# A nanobody against the transcriptional regulator BlaI

The surface this nanobody covers on BlaI, a transcriptional regulator from Actinomycetota, consists of two helices and the loop that joins them, with the start of a later helix alongside. It mixes small alanines and a proline with tryptophans and acidic side chains.

The target sequence, which may be one domain of the protein: MFGDLEQAVMDVLWASPTAMSVRDVQAALANDRELAYTTVMTVMDRLAKKGQVTRELDGRAWQYRPSRTWVQMVANEIVGILSNGTPEQARAVLEAVHERVG

The starting nanobody: EVQLVESGGGLVQPGGSLRLSCAASDYISRFNTIGWYRQAPGKGREFVAAIITKSYPKYADSVKGRFTISRDNSKNTVYLQMNSLRAEDTAVYYCAAYKNLDSDLDYWGQGTQVTVSS

This is the structural model for those sequences.
């Protein structure tokens, strides 16, 4: 669903208790990835255009937040996959998933 | 199940310092985020500070410059150093941990009381 850098940004946003600026996300990624500010900004703006994040101006900087929780996003993807089958097949898959995740 | 146990709360005068500890029963490295919330009487629970993505500290505006969050993976413990305490910091402080923020899936400690009073 997400490209590699988009996934890294979303993982940071889902881990955050608060909305984050571009600078916040850049700093949070810095331990694993040395990225230019403009690179992070471009990805975050692209995610906003795709509806994956929302943003609000807070003083001097845009603050970004996921549009959905991680659970909501993953559940929507699973429902999309299951919609290709019958209701009976969907229930069987969900039972198998439950058994595997415990 | 993961257990979080807070300690280090107490009574302190304005301008004083306290250090809170949050000890975890499992490796804290398994969580993306671990940090502190607080709740004053008659108020909602509010964010104080957290280490996000295992390394990035983020603070509420009201505590920036006064509080410092840190972690010691070898002791499975997260600390909150609270300096220049004010009466408004009086609250029960809770430790919380999670991979992704979701109130139903987050782990919470029992809380520790911090009282700042003359």
């Amino acid at each position: 669903m997400f490209g590699d850098l988009e996934q890294a940004v979303m993982d940071v946003l889902w881990a955050s208790p608060t909305a984050m600026s571009v600078r916040d996300v850049q700093a949070a990624l810095a331990n694993d990835r040395e990225l230019a500010y403009t690179t992070v900004m471009t990805v975050m703006d692209r995610l906003a255009k795709k509806g994956q994040v929302t943003r609000e101006l807070d003083g001097r900087a845009w603050q970004y937040r996921p549009s959905r929780t991680w659970v909501q996003m993953v559940a929507n993807e699973i429902v999309g996959i299951l919609s290709n089958g019958t209701p009976e097949q969907a229930r069987a898959v969900l039972e198998a998933v439950h058994e595997r995740v415990g | 199940e993961v257990q979080l146990v807070e300690s280090g709360g107490g009574l302190v005068q304005p301008g004083g310092s306290l250090r809170l500890s949050c000890a975890a029963s499992d490796y804290i490295s398994r969580f993306n985020t671990i940090g502190w919330y607080r709740q004053a009487p008659g108020k909602g629970r509010e964010f104080v500070a957290a280490i996000i993505t295992k390394s990035y500290p983020k603070y509420a505006d009201s505590v920036k410059g006064r509080f410092t969050i840190s972690r010691d993976n070898s002791k499975n413990t997260v600390y909150l150093q609270m300096n220049s305490l004010r009466a408004e910091d009086t609250a029960v402080y809770y430790c919380a941990a999670y991979k992704n923020l979701d109130s139903d899936l987050d782990y919470w400690g029992q809380g520790t009381q911090v009282t700042v009073s003359s």

Every structure here is computed, and so is every judgment that a change strengthens, weakens or preserves binding; nothing is measured. Residues are numbered sequentially along each chain, not by an antibody scheme. Each mutant is built on the current lead, the best design so far, and compared with it.

## Around the target's Ala15 and Asp24

The first mutant combines Ile52→Thr in CDR2 with Tyr98→Leu in CDR3. The binder's Ile52 rests on the target's Ala15, Ser16 and Pro17, while Tyr98 lies against Ala15 and hydrogen-bonds to its backbone. For this pair, the model expects binding to fall sharply. No reliable pose emerges. A smaller, more polar residue at 52 and the loss of the ring at 98 could each leave this shallow surface poorly covered. The starting design remains the current lead.

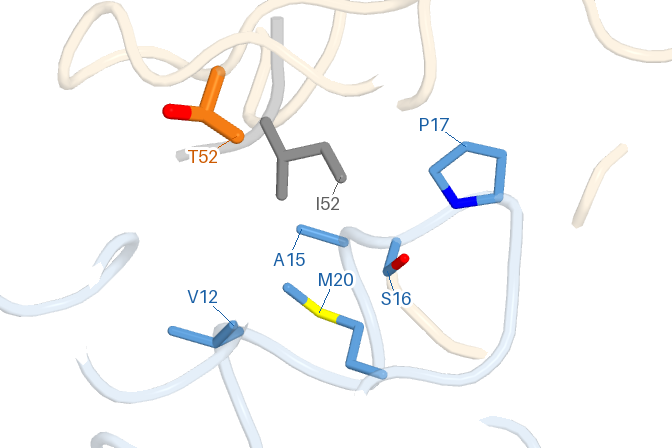
Ile52→Thr, laid onto the earlier pose near the target's Ala15, Ser16 and Pro17, with the old side chain gray, the new one orange and target residues blue. These views use one predicted model apiece and draw its polar contacts as dashes; a bond that most other predictions lack is treated as absent in the text.

Next come Tyr56→Leu and Leu101→Ser. The binder's Tyr56 spans the target's Met20, Asp24, Ala27 and Ala28 and hydrogen-bonds to Asp24. Leu101 touches the target's Pro17 and makes a backbone-to-backbone hydrogen bond with Trp14. Edited this way, the binder is predicted to bind less strongly. Leu56 reaches only Asp24 and Ala28. Ser101 keeps the backbone bond and adds hydrogen bonds to the Trp14 and Ser16 backbone, but leaves Pro17. The new polar contacts apparently do not repay the packing lost across both positions, and the pair is dropped.

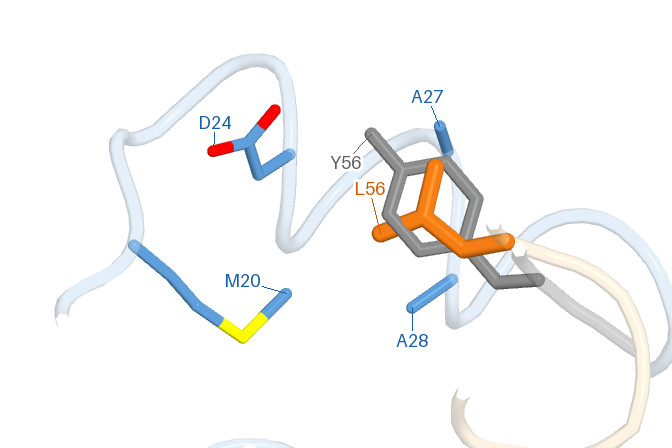
Tyr56→Leu beside the target's Met20, Asp24, Ala27 and Ala28.

Another mutant pairs Thr53→Glu with Leu105→Phe. The binder's Thr53 sits against the target's Val12 and hydrogen-bonds to the Ala28 backbone, whereas Leu105 only grazes Val71. Under these changes, predicted binding is worse, and the binder cannot be placed with confidence. A carboxylate may be unwelcome beside nonpolar Val12 and acidic Asp11, although Phe105 could share the blame. Neither is kept.

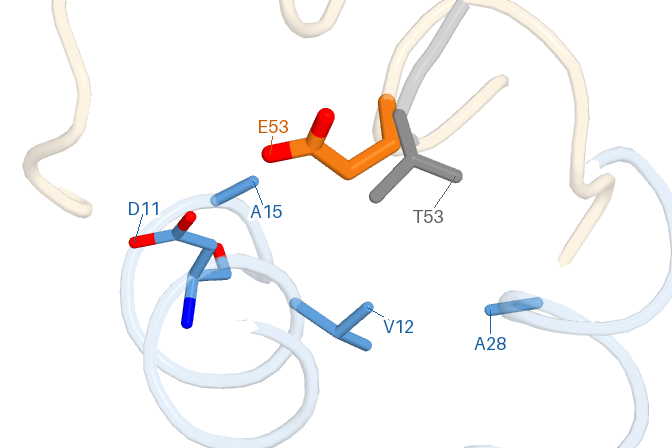
Thr53→Glu near the target's Asp11, Val12, Ala15 and Ala28.

Asp102→Gly removes a CDR3 side chain that just brushes the target's Thr69 and Val71. Applied to this binder, it is predicted to be roughly neutral. Gly102 makes only faint contact with Trp14 and Trp70. The binder's Asn100 loses those tryptophans and Leu101 loses its backbone bond, while Ser55 gains a hydrogen bond to the target's Asn31 and Lys58 meets Met20. These shifts may cancel out, and the lead keeps its aspartate.

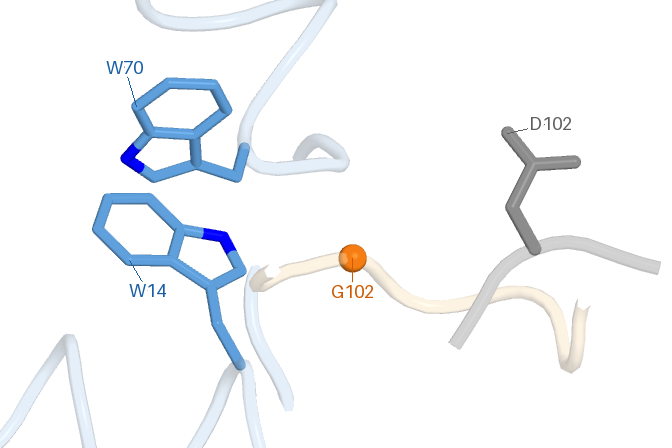
Asp102→Gly near the target's Trp14 and Trp70, with the old binder laid onto the new pose.

Tyr56→Ala with Tyr98→Phe alters both the tyrosine across the target's Asp24 helix and the one bonded to the Ala15 backbone. When it comes to this pair, predicted binding gets much worse, with no dependable pose. Alanine removes nearly all of a broadly engaged side chain, while phenylalanine removes only a hydroxyl. That makes position 56 the likelier cause, though this mutant cannot separate them. It is set aside.

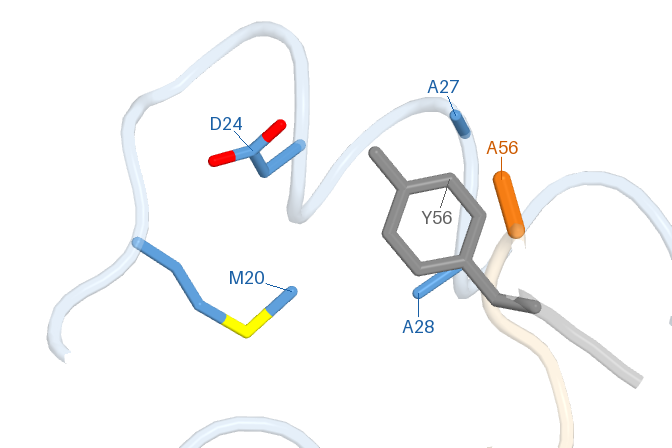
Tyr56→Ala, laid onto the earlier pose beside the target's Met20, Asp24, Ala27 and Ala28.

Thr33→Lys replaces a CDR1 residue that hydrogen-bonds to the backbone of the target's Ala15. After this change, the binder is expected to bind far more loosely, and the model finds no convincing placement. Threonine offers a hydroxyl at short range, and a long, charged lysine probably cannot fit the same space. Thr33 stays.

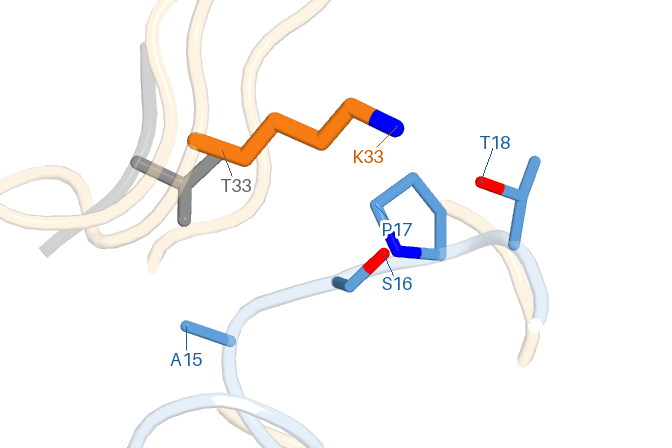
Thr33→Lys beside the target's Ala15, Ser16, Pro17 and Thr18.

## The target's tryptophan patch and Asn31 edge

Asn100→Trp changes the CDR3 residue that lies against the target's Trp14 and Trp70. Here the model expects binding to rise. Trp100 keeps both partners and extends to Asp11 and Ala15, and the binder's Ser55 picks up a hydrogen bond to Asn31. The broad indole ring plausibly covers this aromatic patch more fully than a small amide can. This mutant becomes the current lead.

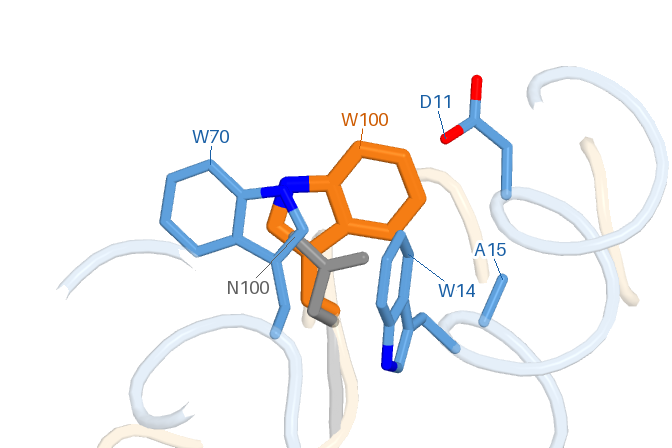
Asn100→Trp among the target's Asp11, Trp14, Ala15 and Trp70.

Ser55→Tyr and Leu105→Ala follow, affecting the serine bonded to the target's Asn31 and the leucine that skims Val71. With both in place, the binder is predicted to bind about as strongly. Tyr55 leans on Asn31 without the hydrogen bond, Ala105 has no lasting contact, and the binder's Asp102 settles against Thr69. Neither the serine's bond nor the leucine seems essential, but the lead is unchanged.

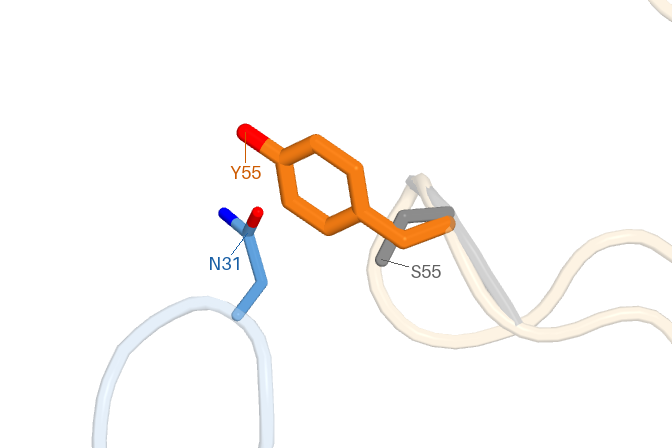
Ser55→Tyr beside the target's Asn31.

Tyr98→Arg and Trp100→Arg replace the rings that meet the target's Ala15 and, for Trp100, also Asp11, Trp14 and Trp70. Under this double change, computed binding is far worse, and no trustworthy pose remains. Arginine can pair with aspartate or stack on tryptophan, but two flexible, charged side chains are probably a poor substitute for rings on this largely nonpolar patch. Both are rejected.

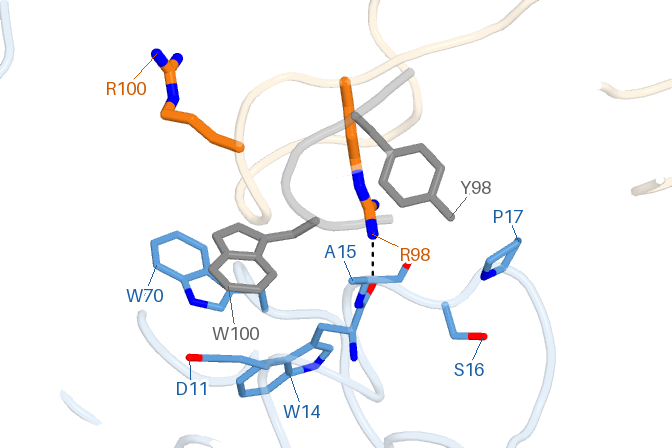
Tyr98→Arg and Trp100→Arg near the target's Asp11, Trp14, Ala15, Pro17 and Trp70.

The next mutant carries Asn32→Leu and Ser55→Asn. The binder's Asn32 has only a glancing contact with the target's Ala15, and Ser55 hydrogen-bonds to Asn31. Together, the changes are predicted to be strongly detrimental. Leu32 presses on Ala15, Asn55 hardly reaches Asn31, and the binder's Trp100 loses Asp11, Trp14 and Ala15, despite new packing by Thr33, Leu101 and Asp102. Since the serine's bond was dispensable in the Tyr55 mutant, a reasonable guess is that Leu32 displaces Trp100. The lead stands.

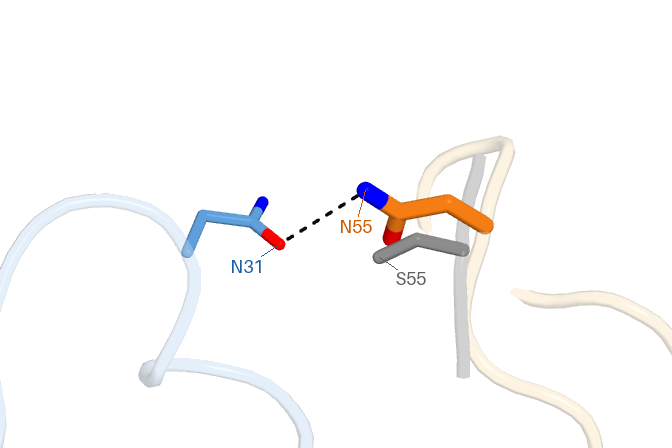
Ser55→Asn beside the target's Asn31.

Trp100→Tyr puts a smaller ring in place of the indole on the target's Asp11, Trp14, Ala15 and Trp70. In this case, predicted binding stays about where it was. Tyr100 gives up Ala15, keeps the others and hydrogen-bonds to Asp11. Either aromatic seems to serve, with the new bond perhaps offsetting the smaller surface. The lead retains Trp100.

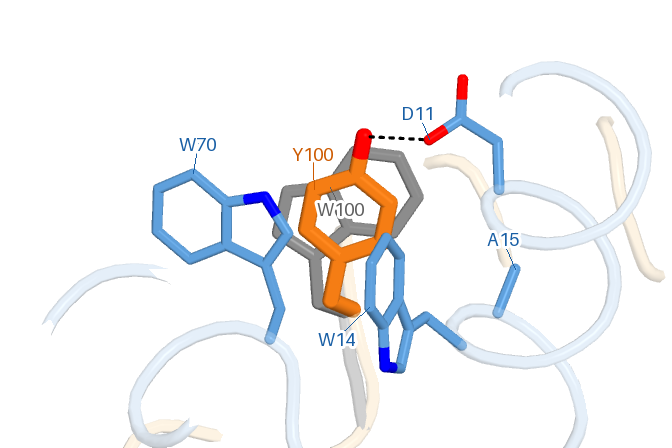
Trp100→Tyr among the target's Asp11, Trp14, Ala15 and Trp70.

## CDR2 along the target's helices

Thr53→Phe is now paired with Tyr56→Leu. Thr53 is the binder's contact with Val12 and the Ala28 backbone, and Tyr56 covers the target's Met20, Asp24, Ala27 and Ala28. After these changes, the binder is expected to bind much as before. Phe53 lies on Asp11 and Val12, and Leu56 again holds only Asp24 and Ala28. The binder's Ile52 moves from Ala15 to Met20, Ser55 trades its Asn31 bond for one to the Ala28 backbone, Lys58 bonds to the Ala19 backbone, and Trp100 leaves Ala15. These rearrangements may compensate for the smaller residue at 56, so tyrosine is not strictly required there. The pair is not carried forward.

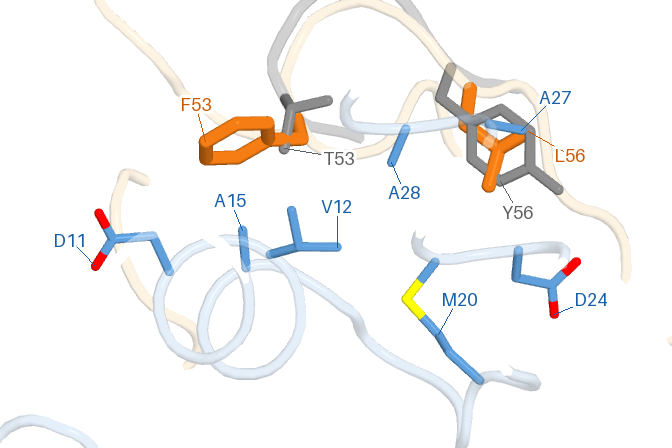
Tyr56→Leu and Thr53→Phe near the target's Asp11, Val12, Met20, Asp24 and Ala28.

Lys54→His and Ser55→Thr alter a lysine with no persistent target contact and the serine bonded to the target's Asn31. For these changes, the model expects binding to rise. His54 also stays clear of the target, and Thr55 rests on Asn31 in place of the hydrogen bond. The binder's Lys58 gains a bond to the Ala19 backbone and packs against Asp24. CDR2 may be seated better, but the contacts do not clearly explain the gain or assign it to either change. Both enter the current lead.

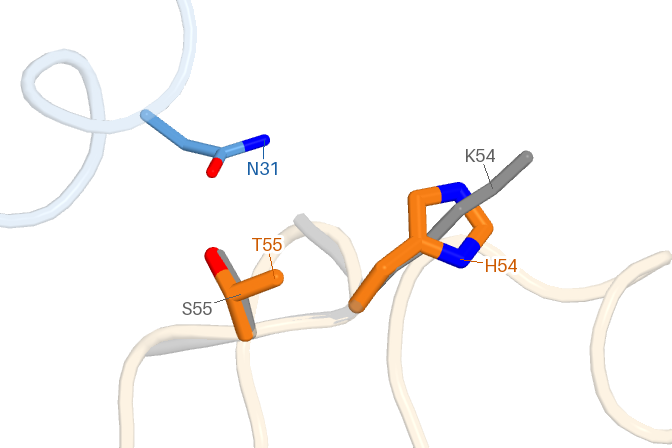
Ser55→Thr and Lys54→His, with the target's Asn31.

## CDR3 and its neighbors around the target's Trp14

Trp100→Asn restores the starting residue where the indole now touches the target's Asp11, Trp14 and Trp70. If the lead is edited this way, it is predicted to bind less strongly. Asn100 keeps the tryptophans but not Asp11. The binder's Asn32 also loses Ala15, and Lys58 loses its bonds to Thr18 and the Ala19 backbone. The ring's value thus holds in a second background, perhaps because it steadies the wider interface. Trp100 stays.

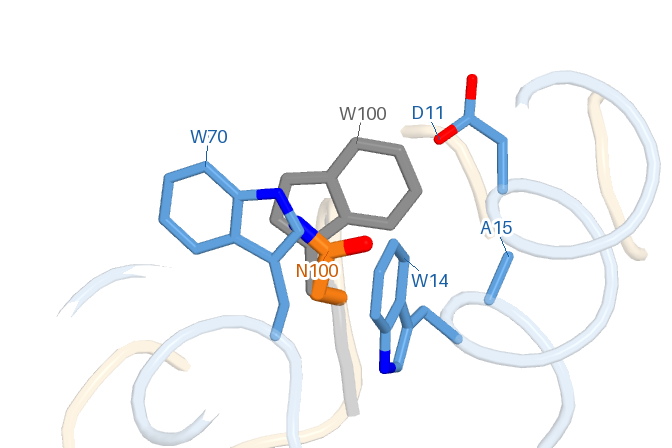
Trp100→Asn among the target's Asp11, Trp14, Ala15 and Trp70.

Tyr56→Asn with Tyr98→Ile exchanges the tyrosines on the target's Asp24 helix and on Ala15 for a small amide and a branched aliphatic side chain. Under this pair, modelled binding is much worse, and the pose is too uncertain to read. Asparagine probably cannot span the helix face, and isoleucine lacks a flat ring to lay over Ala15. Either could be responsible, and neither is kept.

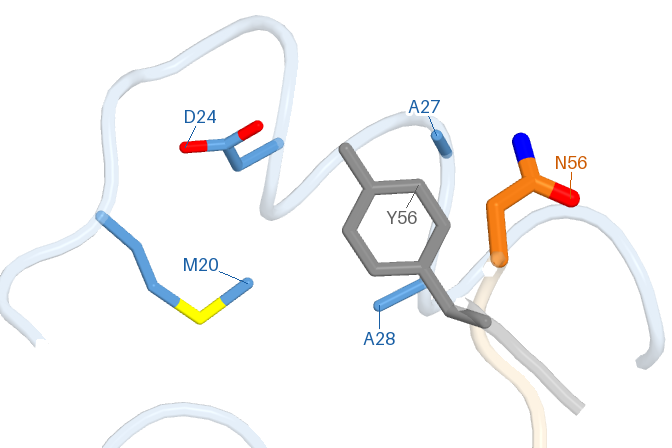
Tyr56→Asn, laid onto the earlier pose beside the target's Met20, Asp24, Ala27 and Ala28.

Tyr98→Phe is next combined with Leu101→Arg. In the current lead, Tyr98 touches the target's Ala15 and bonds to its backbone, while Leu101 contributes only its backbone bond to Trp14. Applied to this binder, the pair is predicted to be beneficial. Phe98 loses the hydrogen bond but covers both Ala15 and Pro17. Arg101 keeps the backbone bond and packs on Pro17, presumably through its aliphatic stem, and the binder's Ile52 reaches Met20. Fuller enclosure of the proline may explain the gain, which belongs to the pair. The tolerance of Phe98 also points to Ala56 as the problem in their earlier pairing. This mutant becomes the current lead.

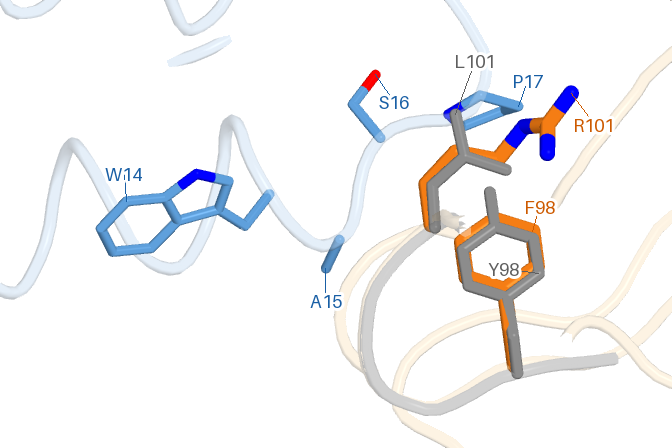
Tyr98→Phe and Leu101→Arg beside the target's Trp14, Ala15, Ser16 and Pro17.

Arg30→Ser and Trp100→Tyr change a CDR1 residue with no stable target contact and the indole on the target's Asp11, Trp14, Ala15 and Trp70. With this pair, predicted binding stays about level. Ser30 remains out of contact, Tyr100 again exchanges Ala15 for a hydrogen bond to Asp11, and the binder's Ile52 slips off Met20. The two aromatics again look interchangeable, and the lead is retained.

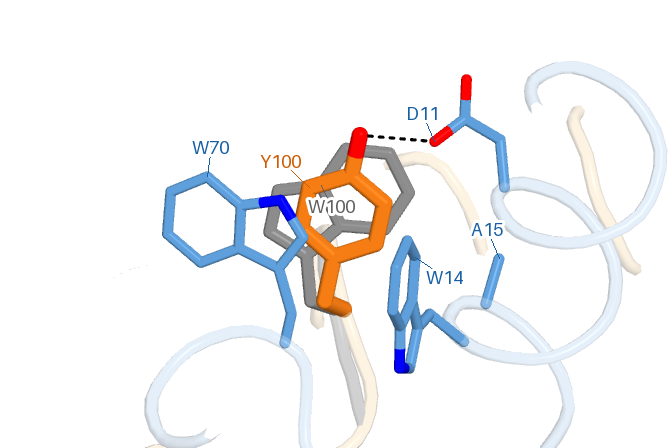
Trp100→Tyr beside the target's Asp11, Trp14, Ala15 and Trp70.

## What this surface asks of a binder

The best design carries Lys54→His, Ser55→Thr, Tyr98→Phe, Asn100→Trp and Leu101→Arg. Its modelled interface is confident, and it is predicted to bind far better than the starting nanobody.

Its sequence: EVQLVESGGGLVQPGGSLRLSCAASDYISRFNTIGWYRQAPGKGREFVAAIITHTYPKYADSVKGRFTISRDNSKNTVYLQMNSLRAEDTAVYYCAAFKWRDSDLDYWGQGTQVTVSS

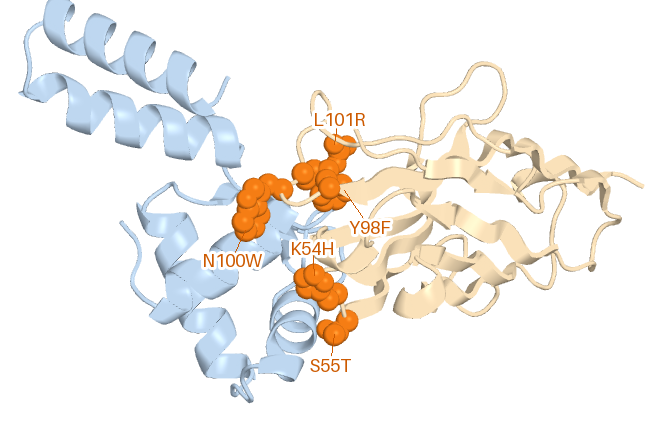
The whole final complex, with the target pale blue, the binder pale orange and the side chains that differ from the start as orange spheres.

The predictions favor a large aromatic at binder position 100, tryptophan or tyrosine, over the target's Asp11, Trp14 and Trp70. This is the best-isolated improvement. They also favor close packing around the target's Ala15 and Pro17, supplied by a ring at 98, Ile52, framework Phe47 and Arg101. The hydroxyl at 98 appears dispensable. Short hydrogen bonds complete this region, from Thr33 to the Ala15 backbone and from the backbone of 101 to that of Trp14.

Along the target's Asp24 helix, the favored arrangement is Tyr56 lying across the surface and bonding to Asp24, with Lys58 forming a salt bridge to the same aspartate. Leucine at 56 holds level only in the mutant that also has Phe53. Position 53 accepts threonine or phenylalanine against Val12. Binder positions 30, 102 and 105 seem to carry little, while His54 and Thr55 are supported only as a pair.

The predictions argue against lysine at 33 and a return to asparagine at 100. On the less certain evidence of paired changes, they also discourage a non-aromatic residue at 98, arginine at 100, a small residue at 56, threonine at 52, glutamate at 53 and leucine at 32.